The target is an SseB protein N-terminal domain-containing protein from Aerococcus.

Target sequence: MLYFMERKGGLLMTKDIEAVIDRYKEEKTGANTLALLQAVQKSQFQVLLAKDQDGARAGEQERLITVKSPDALTYLAVFTPRGLEAVLADLGPLNTKDLAYADLAAMFMDEKDNPQLAGFMINNNTDHIKFTRELIQKIART

Starting minibinder sequence: MSLEEYVELVVERAKRYAEEDGLKVKGVEVKVRPLDESGSRARVSLILDTDKLVFLFFYEWER

Predicted complex (target, then binder):
């Protein structure tokens, strides 16, 4: 399911982002860090939606699930297909939504946007890859 | 400690995290998944609902 309505290179292969994450975790060199930053920018992730059992229009208001990091800051939880499979094994079925990096980055560009969130975290259950607001803004300036 | 005591501990810890940030806890959902056949290890997952954010916490219990 993960695969290939992908074209050729770009948003291409969700397996590619997971391999890049694995290599980065194995050895955190400058080259592997750069590869991770580049791969994330070309990727799409899934977010978890809180169940809405209330209101006249049940299911219309989406509440995104967040996580606290050991740094005491709160991050939007985002997942690769591998991370999503693992988290749903723990939680049972939940609704999800796909967001490309561009969509995620837009959430953090203005300091007034989502002021309670410090950024997003990829696969908080396994990999704990943090993209802070500061990093996201830095990427946008380069 | 027992699984039940551990669940109570981590639920209280999660609520405190939210309250220290000024959030009002509206509810908590607890999921427990065994990690082995003997029942000596379990994943404890929390979905903590508050007035502004929904939090996910993962903990692991081992006897």
């Amino acid at each position: 399911m993960l695969y290939f309505m992908e074209r050729k290179g770009g948003l291409l292969m969700t397996k590619d982002i997971e391999a890049v994450i694995d290599r980065y975790k194995e050895e955190k060199t400058g080259a592997n860090t750069l590869a991770l930053l580049q791969a994330v920018q070309k990727s799409q992730f899934q977010v978890l939606l809180a169940k809405d059992q209330d209101g006249a229009r049940a299911g219309e208001q989406e509440r995104l699930i967040t996580v606290k990091s050991p740094d005491a800051l709160t991050y939007l939880a985002v997942f690769t297909p591998r991370g999503l499979e693992a988290v749903l094994a723990d939680l049972g079925p939940l609704n999800t939504k796909d967001l490309a990096y561009a969509d995620l980055a837009a959430m953090f560009m203005d300091e007034k946007d989502n002021p309670q969130l410090a950024g997003f975290m990829i696969n908080n259950n396994t990999d704990h890859i943090k993209f802070t607001r500061e990093l996201i803004q830095k990427i946008a300036r380069t | 400690m027992s699984l039940e005591e551990y669940v109570e501990l981590v639920v209280e810890r999660a609520k405190r995290y939210a309250e220290e940030d000024g959030l009002k806890v509206k509810g908590v959902e607890v999921k427990v998944r065994p990690l082995d056949e003997s029942g000596s290890r379990a994943r404890v997952s929390l979905i903590l609902d508050t007035d502004k954010l929904v939090f996910l916490f993962f903990y692991e219990w081992e006897r």

All structures and changes in binding described here are computed predictions, not measurements.

## Design 1: position 56

The first design has phenylalanine in place of Leu56, on the binder's third strand. The leucine lies against target Ile65, Val67 and Leu91, and its backbone pairs with that of target Thr66.

Binding holds steady in the model, so the starting design remains the running best. Phe56 keeps the backbone pairing and the contacts with Val67 and Leu91, and trades Ile65 for target Val87 and Asn124. This largely hydrophobic patch seems to accept either side chain.

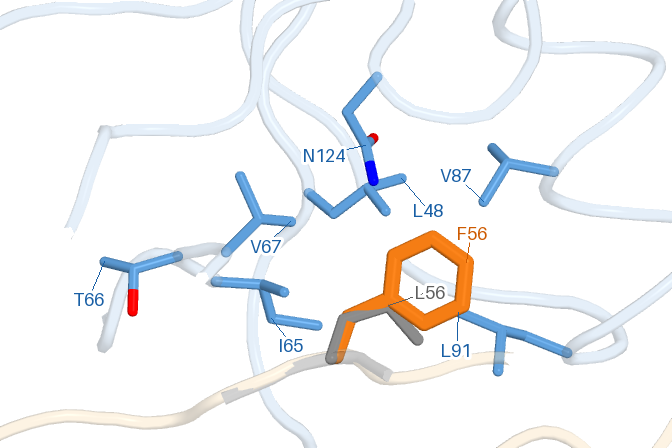
Phenylalanine in place of binder Leu56 near target Ile65, Val67, Val87 and Leu91, with the old side chain gray, the new one orange and target residues blue. Here and below, any dashes link polar atoms that lie close in one sampled model; the text goes by what most predictions agree on, which may be fewer bonds.

## Design 2: position 55

Arginine goes in place of Phe55, a third-strand residue that rests against target Lys68 and Thr74.

The predicted affinity is conserved, and the substitution is not kept. Arg55 hydrogen-bonds to Thr74 and still touches Lys68, but brings two positive charges together. The new bond may offset that repulsion.

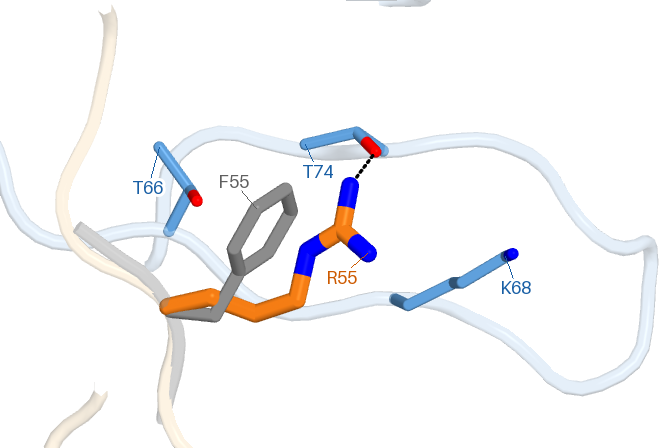
Arginine in place of binder Phe55, with target Thr66, Lys68 and Thr74.

## Design 3: position 53

This design puts arginine in place of Leu53, which begins the third strand and contacts target Gln116.

Predicted binding moves downward, and the leucine stays. Arg53 also contacts Gln116, so the contacts do not explain the loss. A long, charged side chain may be costly to shield from water here.

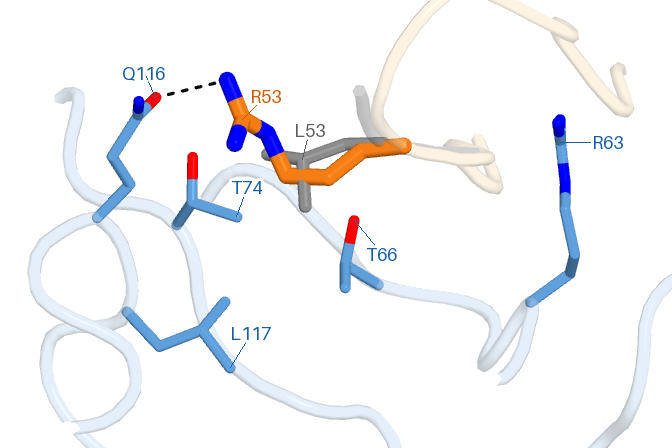
Arginine in place of binder Leu53, with target Arg63, Gln116 and Leu117.

## Design 4: position 21

In the binder's helix, tyrosine goes in place of Asp21, which forms a salt bridge with target Lys68.

Binding drops in the model, and the substitution is discarded. Tyr21 hydrogen-bonds to the backbone of target Ala72, and binder Tyr17 gains a hydrogen bond to target Thr74, but the salt bridge is gone. The new bonds apparently do not repay the cost of replacing a small acid with a bulky ring beside the lysine.

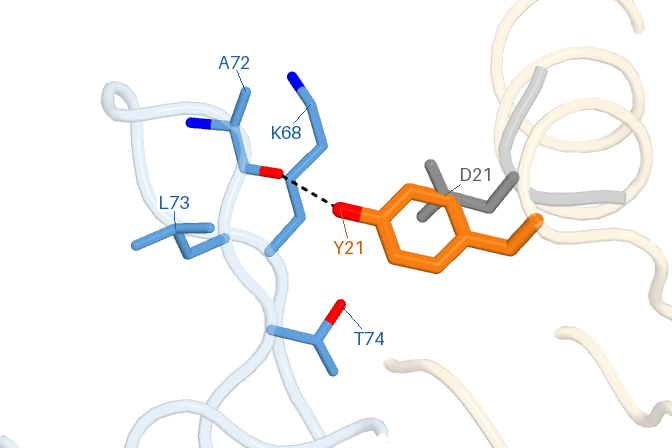
Tyrosine in place of binder Asp21, with target Lys68, Ala72 and Thr74.

## Design 5: position 49

Phenylalanine goes in place of Asp49, on the second strand, where the aspartate makes a salt bridge with target Arg63.

The computed affinity improves, and this design becomes the running best. Phe49 lies along target Ala50, Lys51 and Asp52, while binder Val54 loses its contacts with target Ala50 and Ile65. An exposed salt bridge is often worth little, because water solvates both charges well. Covering this stretch of target with a ring is probably worth more, and removing an acid near Asp52 may also help.

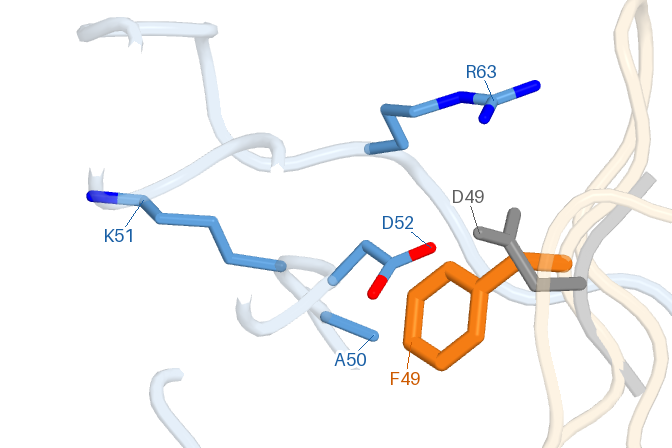
Phenylalanine in place of binder Asp49, with target Ala50, Lys51, Asp52 and Arg63.

## Design 6: position 31

The next design has glycine in place of Lys31, on the first strand. In the running best, this lysine leans against target Leu91.

Predicted binding falls sharply, so Lys31 is retained. Gly31 scarcely reaches target Asp90 or Leu91. Binder Ser45 picks up contacts with both, but binder Leu56 loses its hold on Leu91. The lysine's hydrocarbon stem probably helps cover that leucine, and glycine, being very flexible, may also destabilize the binder's sheet.

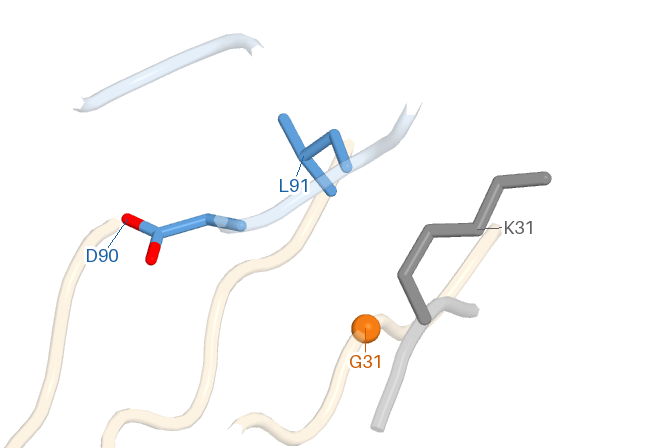
Glycine in place of binder Lys31, with target Asp90 and Leu91.

## Design 7: position 26

Arginine goes in place of Lys26, a first-strand residue that only grazes target Asp52.

The model shows binding holding steady, and the lysine stays. Arg26 makes a similarly faint contact with target Asp54. Exchanging one positive side chain for another seems to matter little at the rim of the interface.

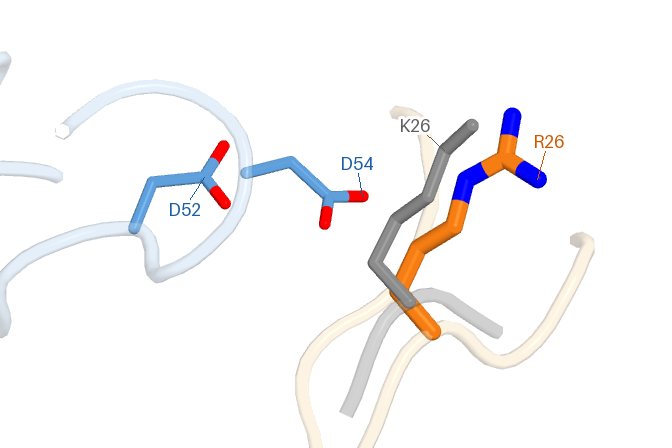
Arginine in place of binder Lys26, with target Asp52 and Asp54.

## Design 8: position 17

This design places glutamate in place of Tyr17, a helix residue that sits against target Lys68.

The affinity is predicted to improve, and Glu17 joins Phe49 in the running best. The glutamate has no consistent target contact in this model, though elsewhere binder Lys26 gains a salt bridge with target Asp54. The local contacts do not explain the gain. One possibility is attraction between the added negative charge and Lys68, which can act without direct contact.

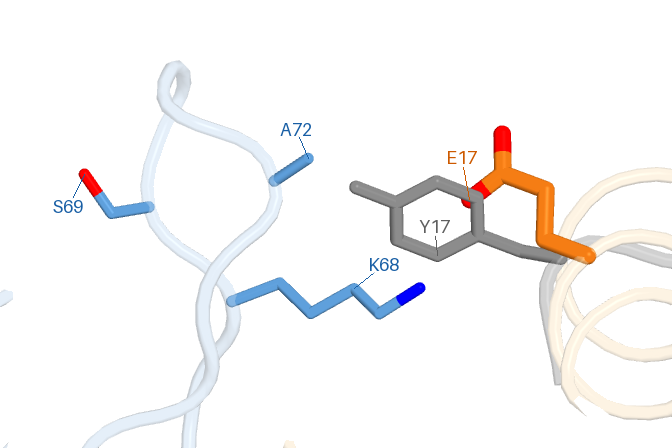
Glutamate in place of binder Tyr17, with target Lys68, Ser69 and Ala72.

## Design 9: position 29

On the first strand, arginine goes in place of Glu29, which just brushes target Gln53.

Predicted binding moves neither up nor down, and the running best stands. Arg29 hydrogen-bonds to the backbone of target Lys51, while binder Lys26 loses its salt bridge with target Asp54. These changes may cancel, or both may be too exposed to matter much.

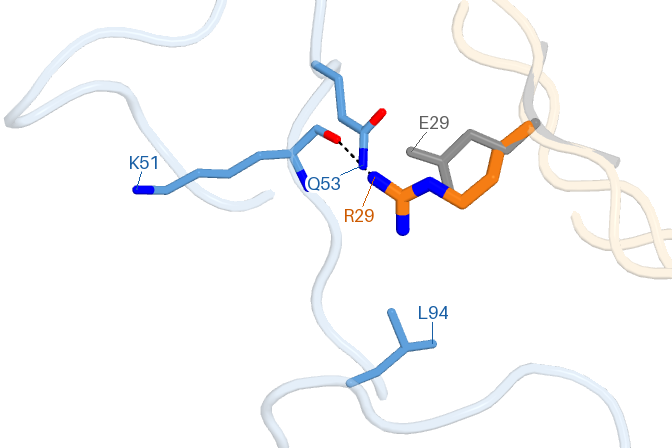
Arginine in place of binder Glu29, with target Lys51, Gln53 and Leu94.

## Design 10: position 43

Asparagine goes in place of Arg43, a second-strand residue that lies against target Asp90 and forms a salt bridge with it.

Binding stays level in the model, and the arginine is kept. Asn43 still touches Asp90 and now hydrogen-bonds to it, while binder Arg33 gains a contact with target Ala89. A neutral hydrogen bond appears able to stand in for the salt bridge, perhaps because Arg33 already supplies a positive charge nearby.

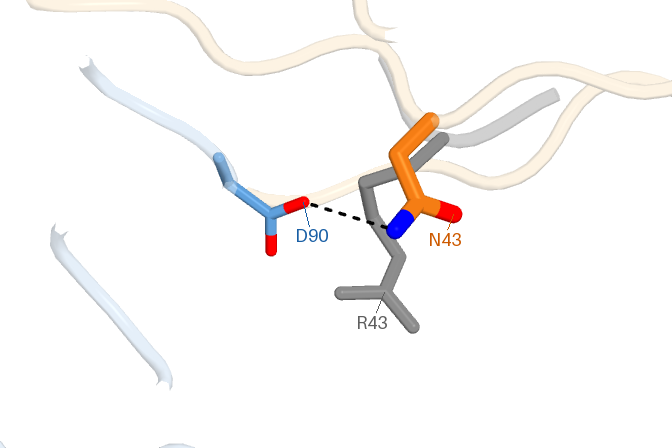
Asparagine in place of binder Arg43, with target Asp90.

## Design 11: position 52

Here asparagine goes in place of Lys52, in the loop between the second and third strands. The lysine touches target Gln116, and its backbone hydrogen-bonds to target Arg63.

The computed affinity is conserved, leaving the running best unchanged. Asn52 keeps the backbone bond but gives up Gln116, which suggests that the side-chain contact contributes little.

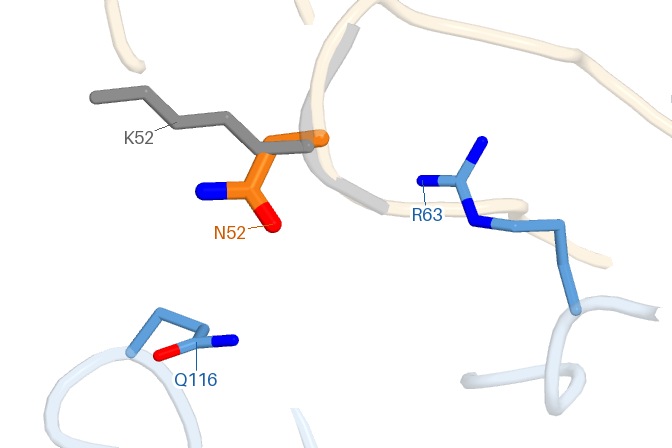
Asparagine in place of binder Lys52, with target Arg63 and Gln116.

## Design 12: position 52

The same loop now receives arginine in place of Lys52, whose partners are target Arg63 and Gln116.

Predicted binding shows no clear shift, and the substitution is set aside. Like asparagine, Arg52 retains only the backbone bond to Arg63. That bond needs no particular side chain, which probably explains the tolerance.

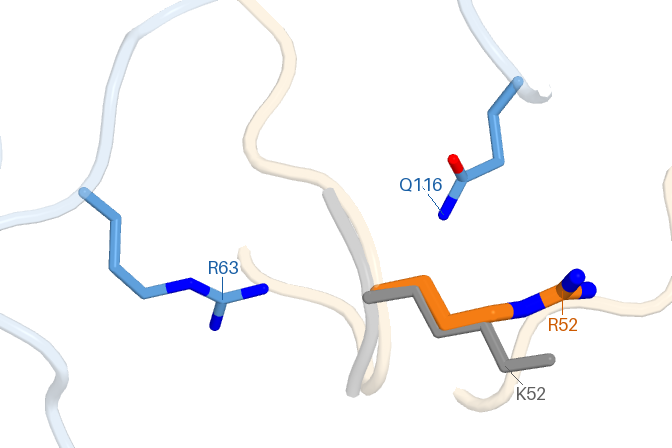
Arginine in place of binder Lys52, with target Arg63 and Gln116.

## Design 13: position 21

Asparagine goes in place of Asp21, the helix residue that forms a salt bridge with target Lys68.

Binding holds steady in the model, and Asp21 stays. Asn21 makes only slight contact with Lys68, so the salt bridge is dispensable here. The penalty for tyrosine in design 4 may therefore reflect its bulk. Alternatively, binder Glu17, which that design lacks, may now make up for the missing charge.

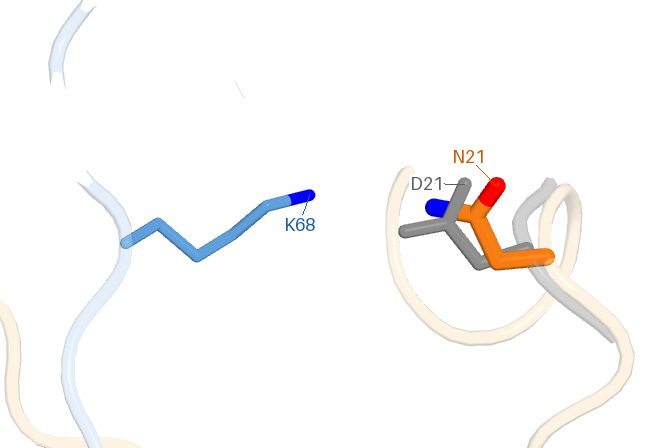
Asparagine in place of binder Asp21, with target Lys68.

## Design 14: position 43

This design has tyrosine in place of Arg43, one of the binder's salt-bridge partners for target Asp90.

The predicted affinity is compromised, and the design is dropped. Tyr43 rests against Asp90 without bonding to it, and binder Arg33 loses its close packing with that aspartate. Arginine and asparagine both give the carboxylate a polar partner, whereas the ring probably screens it from water without compensation.

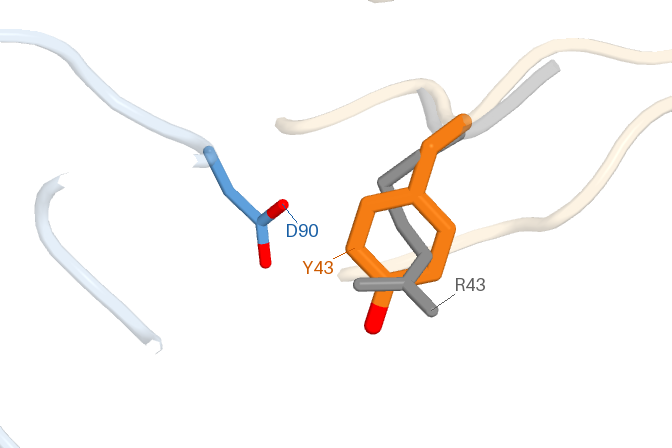
Tyrosine in place of binder Arg43, with target Asp90.

## Design 15: position 52

Aspartate goes in place of Lys52, reversing the charge of the loop residue that meets target Arg63 and Gln116.

Predicted binding takes no clear direction, so the lysine remains. Asp52 of the binder keeps the backbone bond to Arg63 and hydrogen-bonds to Gln116. With positive, neutral and negative residues all faring alike, this position seems to contribute mainly through its backbone.

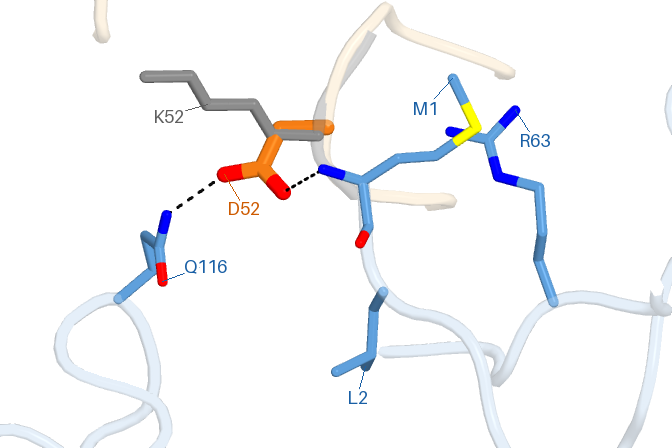
Aspartate in place of binder Lys52, with target Arg63 and Gln116.

## Design 16: position 58

On the third strand, glutamine goes in place of Phe58, which in the running best lies against target Val87 and Asp90.

Binding rises in the model, and Gln58 is carried forward with Glu17 and Phe49. The glutamine gives up Val87 but hydrogen-bonds to Asp90. Elsewhere, binder Lys26 loses its salt bridge with target Asp54, and binder Leu56 parts from target Ile65. The likely lesson matches that of position 43: Asp90 is better served by a hydrogen-bond donor than by the face or edge of a ring.

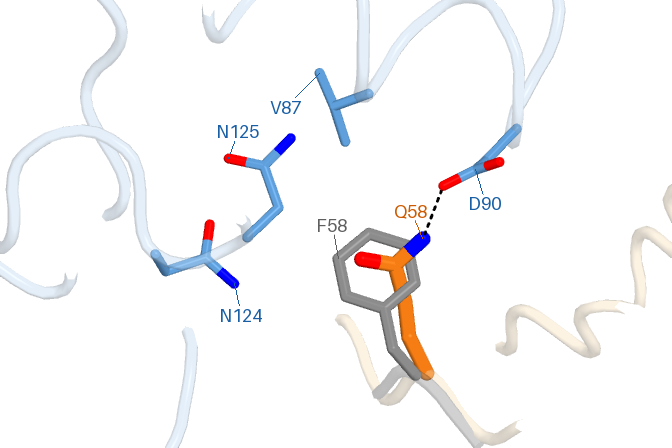
Glutamine in place of binder Phe58, with target Val87, Asp90 and Asn125.

## Design 17: position 53

Valine goes in place of Leu53, the third-strand residue beside target Gln116.

The modelled affinity is conserved, and the leucine is retained. Val53 keeps the contact with Gln116. Since valine is tolerated and arginine is not, the position seems to prefer a compact nonpolar side chain, with some freedom in its shape.

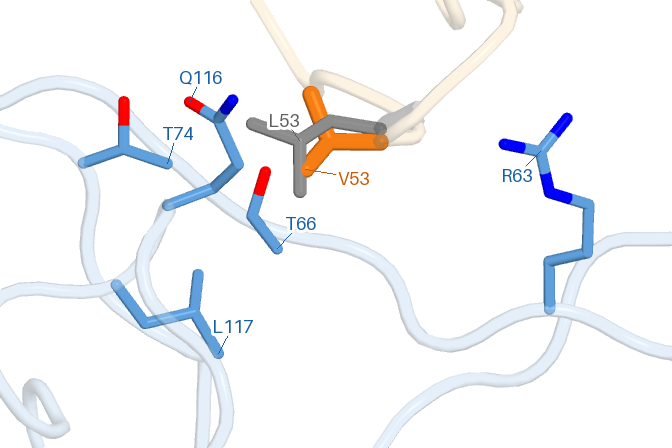
Valine in place of binder Leu53, with target Arg63, Gln116 and Leu117.

## Design 18: position 33

This design has lysine in place of Arg33, a first-strand residue that forms a salt bridge with target Asp90.

Predicted binding stays where it is, as does the running best. Lys33 preserves the salt bridge and lies against target Ala89 and Asp90, while binder Lys31 loses contact with target Leu91. Either positive side chain appears to satisfy the aspartate.

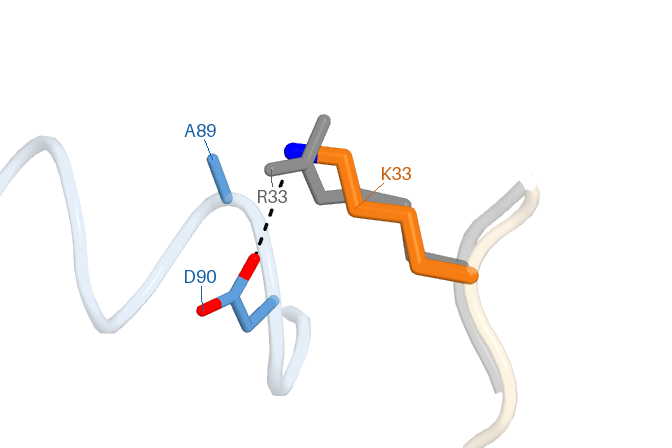
Lysine in place of binder Arg33, with target Ala89 and Asp90.

## Design 19: position 29

Tyrosine goes in place of Glu29 on the first strand. In the current running best, the glutamate touches and hydrogen-bonds to target Gln53.

The model finds binding essentially unchanged, and Glu29 stays. Tyr29 only skims Gln53, so the lost hydrogen bond seems to be worth little. Together with the arginine result, this suggests a permissive edge position.

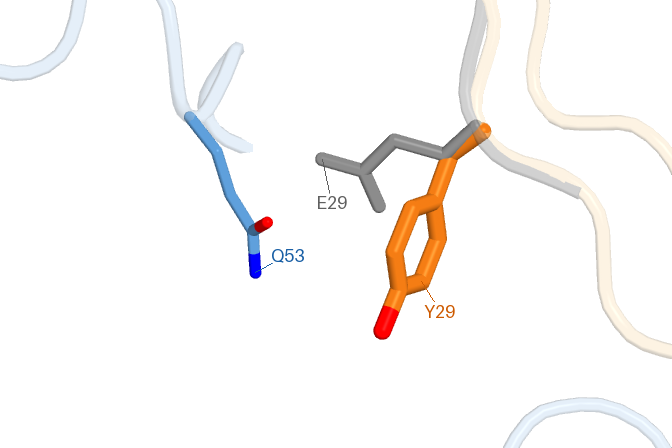
Tyrosine in place of binder Glu29, with target Gln53.

## What the predictions favor

The best design overall is design 16, which has glutamate in place of Tyr17, phenylalanine in place of Asp49 and glutamine in place of Phe58. It is predicted to bind far better than the starting design, with a confidently modelled interface. In this complex, binder Glu17 does form a salt bridge with target Lys68, supporting the electrostatic reading of design 8.

Final minibinder sequence: MSLEEYVELVVERAKREAEEDGLKVKGVEVKVRPLDESGSRARVSLILFTDKLVFLFQYEWER

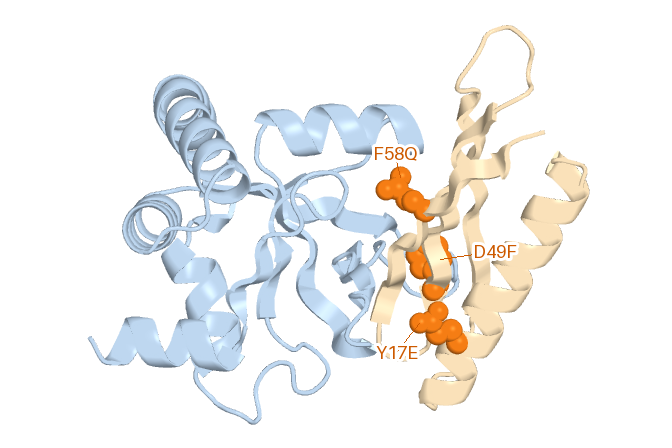
The whole final complex, with the target pale blue, the binder pale orange and the side chains that differ from the start shown as orange spheres.

The predictions favor a binder whose third strand pairs with the target backbone at Thr66, through binder Val54 and Leu56. Around that pairing, they favor leucine or phenylalanine at binder position 56, a compact nonpolar residue at 53, and phenylalanine at 49 to cover target Ala50 to Asp52. Binder position 31 appears to need a side chain, such as lysine, that can reach target Leu91.

The target's charged sites favor polar partners. Target Asp90 is best met by arginine or lysine at binder position 33, arginine or asparagine at 43, and glutamine at 58. Target Lys68 suits glutamate at binder position 17, with aspartate or asparagine at 21. Binder positions 26, 29, 52 and 55 tolerate the substitutions tried, without predicted gain.

The predictions argue against glycine at binder position 31, arginine at 53, tyrosine at 21, and aromatic rings that crowd target Asp90 without bonding to it.